User: A tryptophan juts from a loop of my target, a UspA domain-containing protein from Cyanobacteriota. How does this 86-residue minibinder sit around it?

Target: MYQKILVAMDMSDMTQEIFACALSLAQQQTQTRLLLLHVLSWEEDNSPLPIPPDLTQLYPAAGNDSTLESWRLQWQEFEQAGLAMLQSYSQNALEDGIQTEYQQITGSAGRTICKVAKEWLADLIIIGHRGRSGFQELLLGSVSNYVLHHAPCSVLIVQLKHSP

Starting binder: SSELTEALIDRLNFLKEFQGKEVFAEFIVDQLKKFNDEKLLKKLGVTEEDLDDEESLIRIADAFMKFLKENADEKFVKDFIKVINQ

Expert: The structures and binding effects described here are all computed, and none is measured. That tryptophan, target Trp42, meets Val23, Glu26, Phe27 and Asp30 of binder helix 2, near target Ser108 and Arg111. Binder helix 1 covers a nonpolar surface formed by the target's Pro50, Ile51 and Pro52 loop and its helical Leu68, Trp71 and Trp75. Each mutant is compared with the template, meaning the best design so far.

User: What does Asn85His do in binder helix 6?

Expert: It ranks about level with the template and is not kept. Asparagine only grazes the target, whereas histidine rests against target Leu49, Pro52 and Pro53 and hydrogen-bonds to the Ile51 backbone. Losses elsewhere, including binder Phe27 against target Pro50, may offset this.

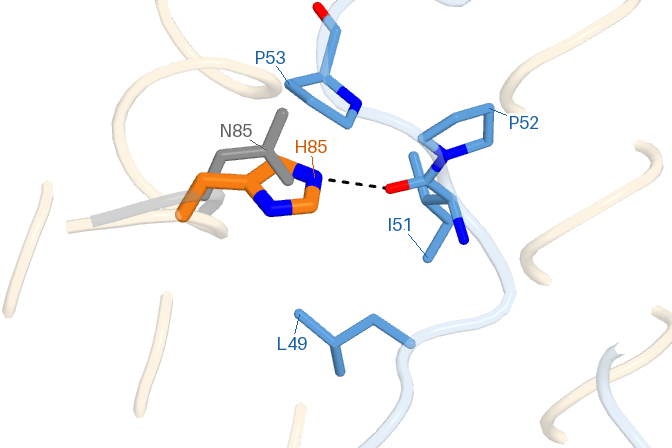
Asn85His, with the old side chain gray, the new one orange, and target Leu49, Ile51, Pro52 and Pro53 blue. The close-ups each come from a single predicted structure, whose polar contacts are dashed; the description keeps to bonds found in a majority of the models.

User: And Arg11Met, in helix 1?

Expert: This substitution is expected to reduce affinity, so arginine stays. Methionine preserves the packing on target Ile51, Pro52, Leu68 and Trp71 and adds Leu55, but cannot donate arginine's hydrogen bond to the Pro50 backbone. Binder Asp52 also loses its salt bridge to target Arg111, so no single loss can be blamed.

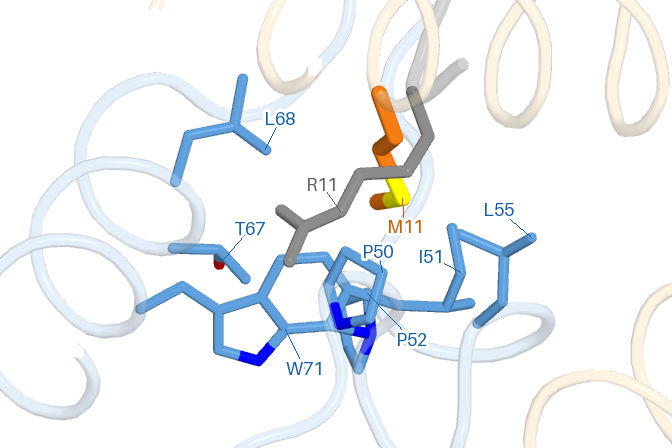
Arg11Met among target Pro50, Ile51, Pro52, Leu55, Leu68 and Trp71.

User: How does Leu8Val/Glu26Phe/Ile84Glu fare?

Expert: It ranks far worse and is dropped. In helix 2, Phe26 still touches target Arg111 but gives up glutamate's packing on Trp42 and Ser108 and its bond to the Ser108 backbone. The shorter binder Val8 no longer reaches target Ile51, while binder Glu84 bonds to the Ile51 backbone but brings a charge into nonpolar surroundings. Any of the three could contribute.

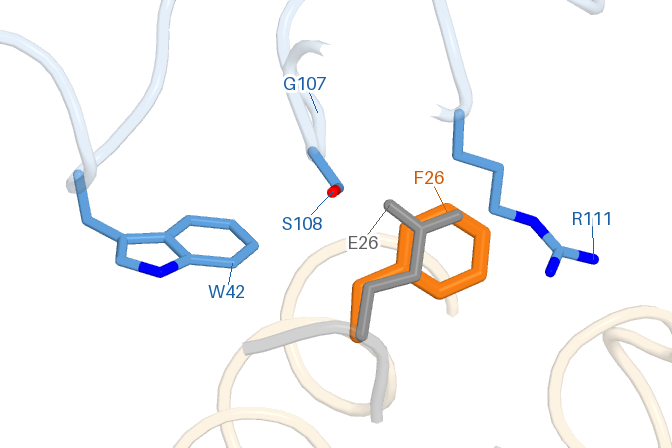
Glu26Phe beside target Trp42, Gly107, Ser108 and Arg111.

User: What about Asp30Glu, in helix 2?

Expert: The calculation strongly disfavors it, and the template stands. Aspartate hydrogen-bonds to target Trp42 and Ser108, whereas glutamate makes neither bond and only skims Glu43 and Arg111. Binder Val23 and Glu26 also lose their packing on target Trp42. Since the charge is unchanged, the extra methylene probably carries the carboxylate out of position.

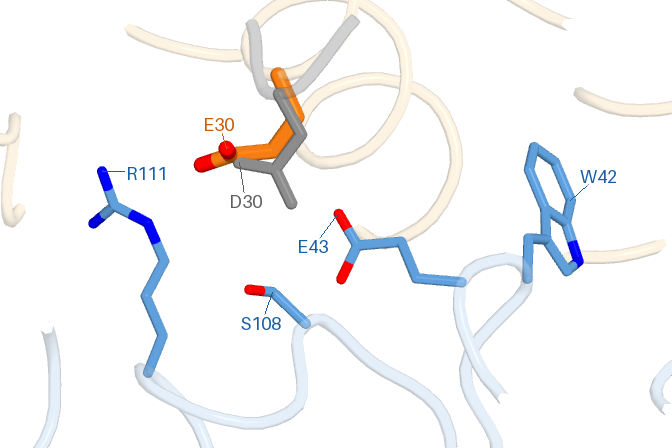
Asp30Glu with target Trp42, Glu43, Ser108 and Arg111.

User: What happens with Leu12Lys, in helix 1?

Expert: This mutant is expected to be a much weaker binder and is set aside. Leucine has only marginal contact with target Ile51, and the lysine cannot be placed reliably, so contacts do not explain the result. A charge may be poorly tolerated beside this nonpolar patch.

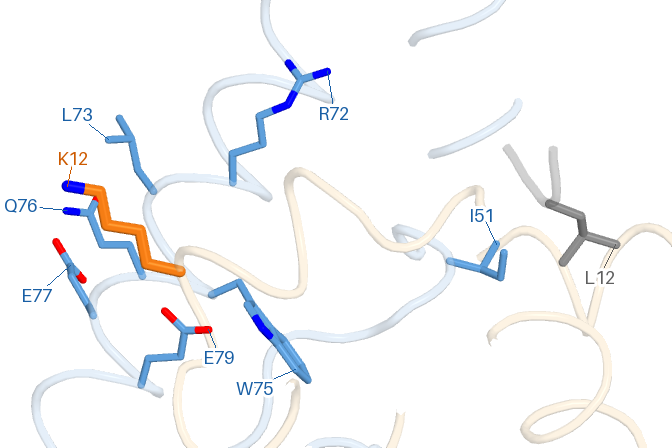
Leu12Lys laid onto the earlier design's pose, with target residues including Ile51, Arg72 and Trp75.

User: And Ala7Gly, in the same helix?

Expert: It ranks better and becomes the template. The local contacts do not show why, since alanine lies against target Leu55 and Tyr59 while glycine merely brushes Leu58. Farther away, target Arg111 trades its salt bridge with binder Asp52 for bridges with binder Asp30 and Glu54, which might account for the gain.

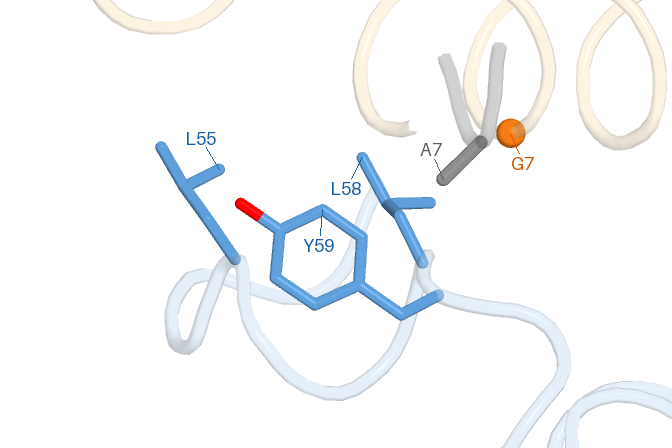
Ala7Gly near target Leu55, Leu58 and Tyr59.

User: What does Gly7Ala/Gln19Trp/Ser56Lys give?

Expert: The combination is expected to enhance affinity, and all three substitutions enter the template. In helix 1, Gln19 hardly reaches target Trp42, but tryptophan spreads its broad ring across Trp42, Pro50, Trp71 and Trp75. The restored binder Ala7 lightly touches target Leu55, and position 56 in helix 5 has no lasting contact before or after. Trp19 is the likeliest contributor, though this mutant does not isolate it.

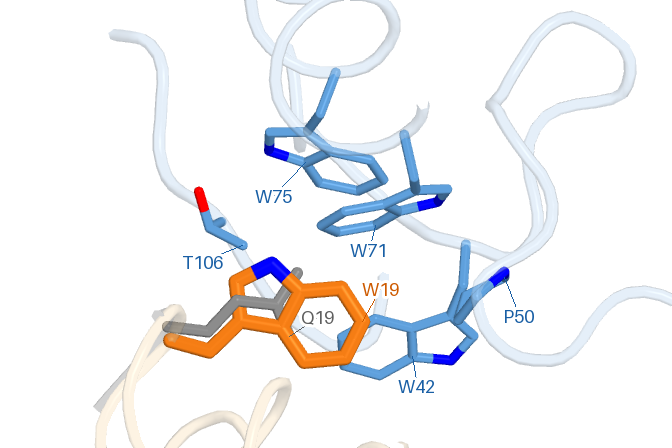
Gln19Trp among target Trp42, Pro50, Trp71, Trp75 and Thr106.

User: How does Asn85His behave on this template?

Expert: Predicted affinity is essentially unchanged, and asparagine stays. Here it already bonds to the backbone of target Ile51 and leans on Pro53. Histidine does the same and adds packing on Leu49 and Ile51, apparently to little effect.

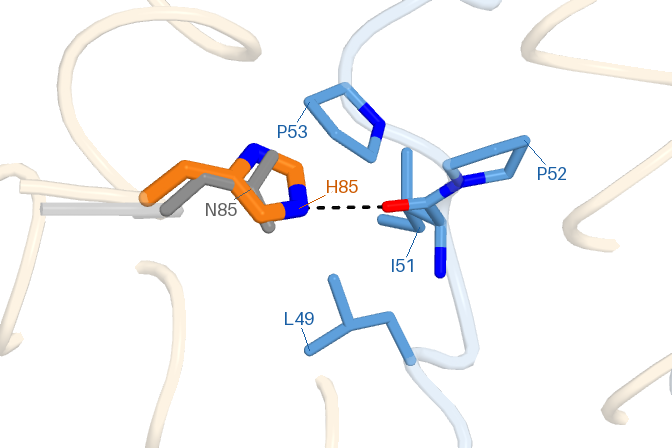
Asn85His alongside target Leu49, Ile51, Pro52 and Pro53.

User: What about Val29Ala, in helix 2?

Expert: It is favored by the calculation and carried forward. Valine has no consistent target contact and alanine only just reaches target Arg111, so the effect is probably indirect. Binder Glu26 shifts its salt bridge from target Arg111 to Lys115, and binder Asp30 gains one with Arg111. A smaller side chain may give these charges room to rearrange, although binder Lys33 also ends up near the like charge of that arginine.

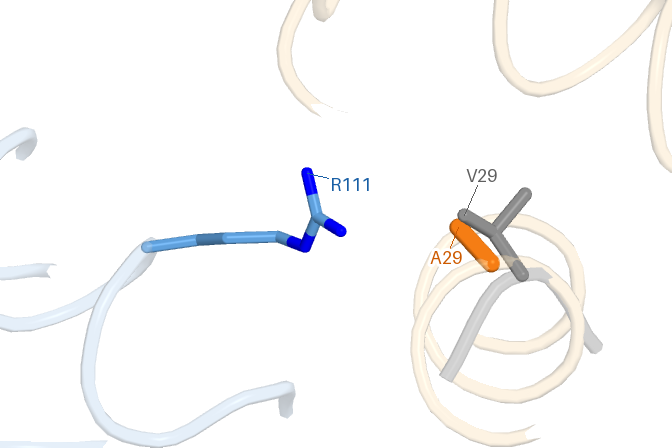
Val29Ala next to target Arg111.

User: And Trp19Ile?

Expert: The mutant is expected to be a weaker binder, so tryptophan remains. Isoleucine touches target Thr106 but abandons Trp42, Pro50, Trp71 and Trp75. This single substitution supports a role for binder Trp19 in the earlier gain, and suggests that a nonpolar side chain also needs enough breadth to span this aromatic cluster.

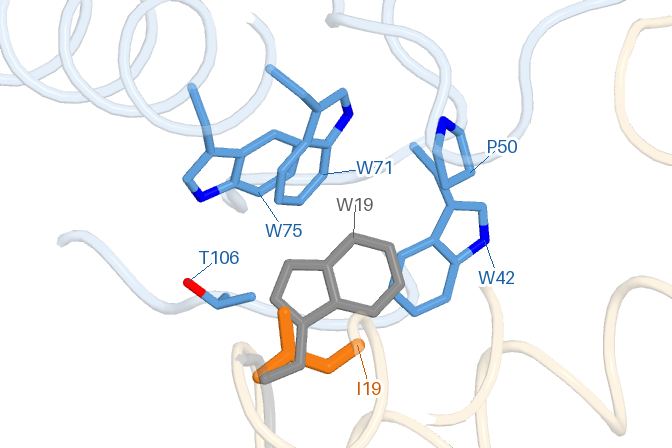
Trp19Ile with target Trp42, Pro50, Trp71, Trp75 and Thr106.

User: What does Arg11Glu do?

Expert: It ranks about the same and is not adopted. Glutamate lies against target Ile51 and Pro52, without arginine's Leu68 contact or its bond to the Pro50 backbone. On this template, then, neither that bond nor the positive charge seems essential, which cautions against blaming the methionine result on the lost bond alone.

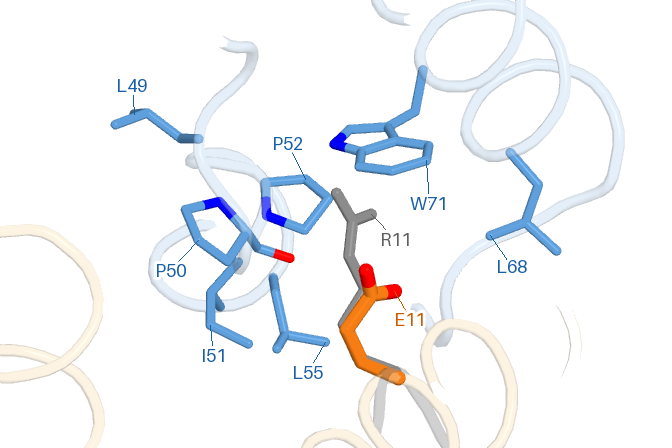
Arg11Glu near target Pro50, Ile51, Pro52 and Leu68.

User: And Arg11Gln?

Expert: The calculation has no clear preference, so the template keeps arginine. Glutamine's amide preserves the bond to the target Pro50 backbone, and the side chain contacts Ile51, Pro52 and Leu55. Position 11 appears to accept several long polar residues, though methionine is hard to compare because its template differs.

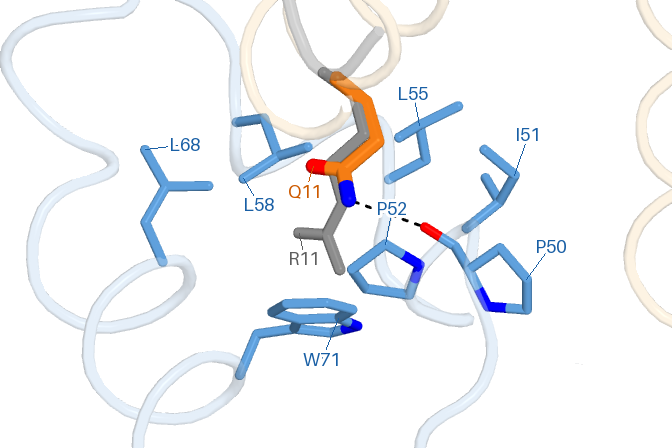
Arg11Gln beside target Pro50, Ile51, Pro52 and Leu55.

User: How does Ala7Ser/Leu12Phe/Glu54Asp compare?

Expert: Little change in affinity is expected, and none of the three is kept. Binder Ser7 retains target Leu55 and adds a hydrogen bond to the Pro60 backbone. Binder Phe12 sits on target Ile51, as leucine now does. In helix 5, Asp54 keeps the salt bridge to target Arg111 and adds one to Lys115. The individual effects could be small or could cancel.

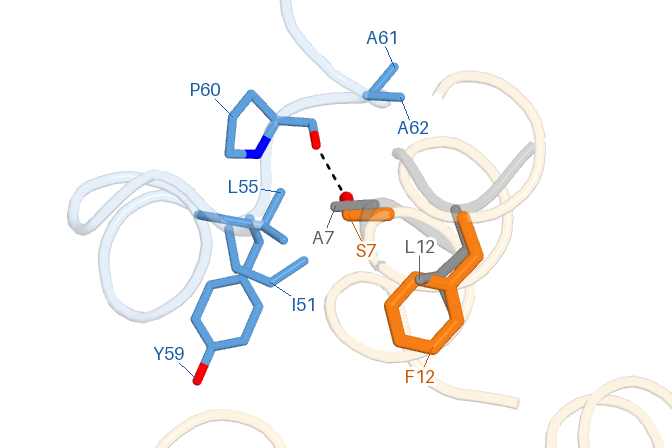
Ala7Ser and Leu12Phe with target Ile51, Leu55, Tyr59 and Pro60.

User: What about Glu3Pro, at the start of helix 1?

Expert: The ranking hardly moves, leaving the template as it is. Neither residue holds a contact with the target. Proline is often tolerated in a helix's first turn, where its missing amide hydrogen matters little, and that may apply here.

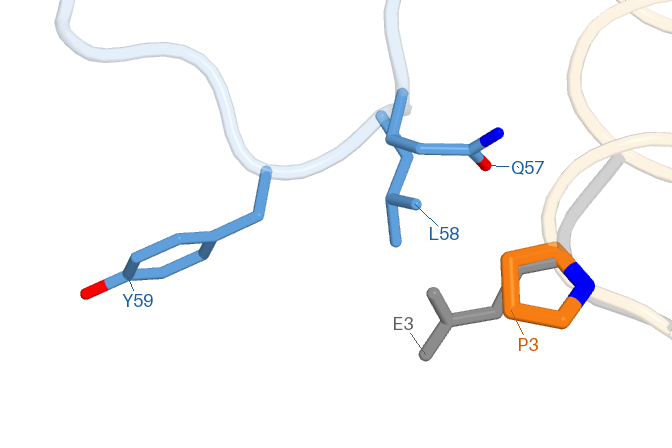
Glu3Pro with target Gln57, Leu58 and Tyr59.

User: And Glu3Trp?

Expert: This mutant is expected to bind about as well as the template and is not retained. Unlike glutamate, tryptophan reaches target Tyr59 and Pro60. Packing at this edge of the interface seems to add little, perhaps because the ring remains largely exposed.

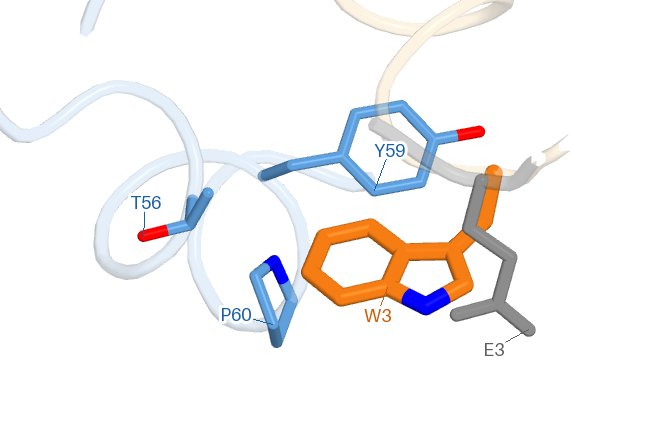
Glu3Trp near target Thr56, Tyr59 and Pro60.

User: What does Thr5Leu do in helix 1?

Expert: It is neither favored nor disfavored, and threonine stays. Neither side chain engages the target in a sustained way, so the added nonpolar surface presumably has nothing to cover.

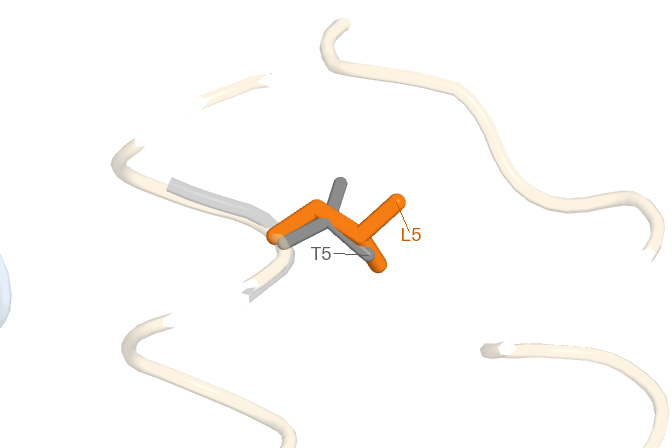
Thr5Leu, with no target residue close enough to be drawn.

User: And Ala29Gly, in helix 2?

Expert: It ranks on a par with the template, which keeps alanine. Both residues make only glancing contact with target Arg111. This fits the inference that position 29 helps mainly by being smaller than valine.

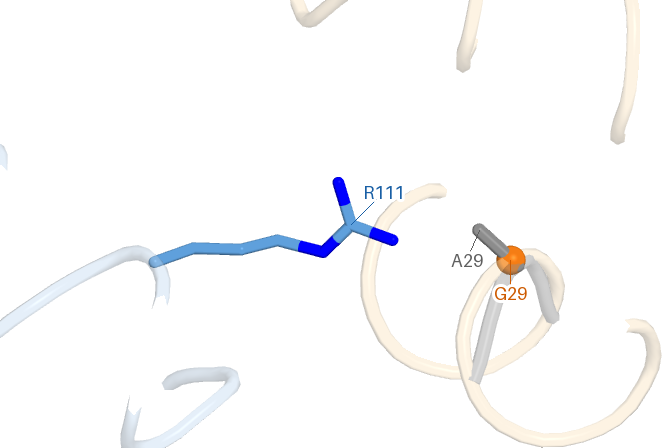
Ala29Gly beside target Arg111.

User: Which design is best overall?

Expert: The one carrying Gln19Trp/Val29Ala/Ser56Lys, with position 7 back at its original alanine. It ranks far better than the starting binder, and its interface is predicted with confidence.

Final binder: SSELTEALIDRLNFLKEFWGKEVFAEFIADQLKKFNDEKLLKKLGVTEEDLDDEEKLIRIADAFMKFLKENADEKFVKDFIKVINQ

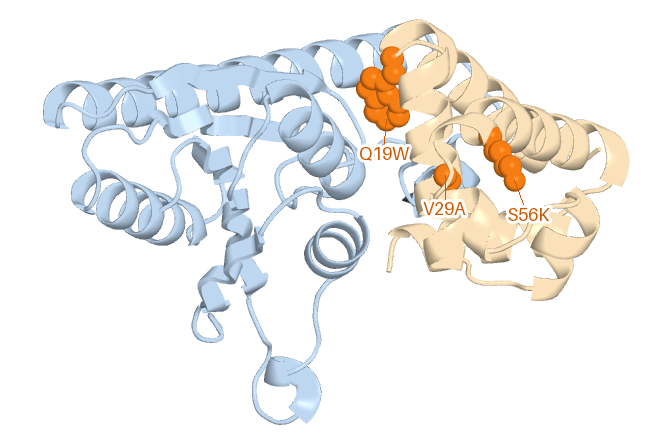
The whole final complex, with the target pale blue, the binder pale orange and the side chains that differ from the start as orange spheres.

User: What does this target want from a binder?

Expert: The predictions favor a broad nonpolar face next to precisely placed acidic groups. On that face, they favor a large aromatic residue at binder position 19, spanning target Trp42, Pro50, Trp71 and Trp75, with binder Phe14, Leu15, Phe18, Val23 and Phe27 around it. Binder Leu8, Leu12 and Ile84 cover target Ile51. Binder Arg11 and Asn85 bond to that loop's backbone, and both positions accept some other polar residues.

On the acidic side, the predictions favor a short aspartate at binder position 30, bonding to target Trp42 and Ser108. Binder Glu26 and Glu54 pair with target Lys115 and Arg111 respectively, and a small residue is preferred at binder position 29.

They disfavor lengthening binder Asp30 to glutamate, shrinking Trp19 to isoleucine, placing lysine at 12 or methionine at 11, and combining Leu8Val/Glu26Phe/Ile84Glu. Extra packing at the rim, from binder positions 3 or 85, brings no predicted gain in affinity.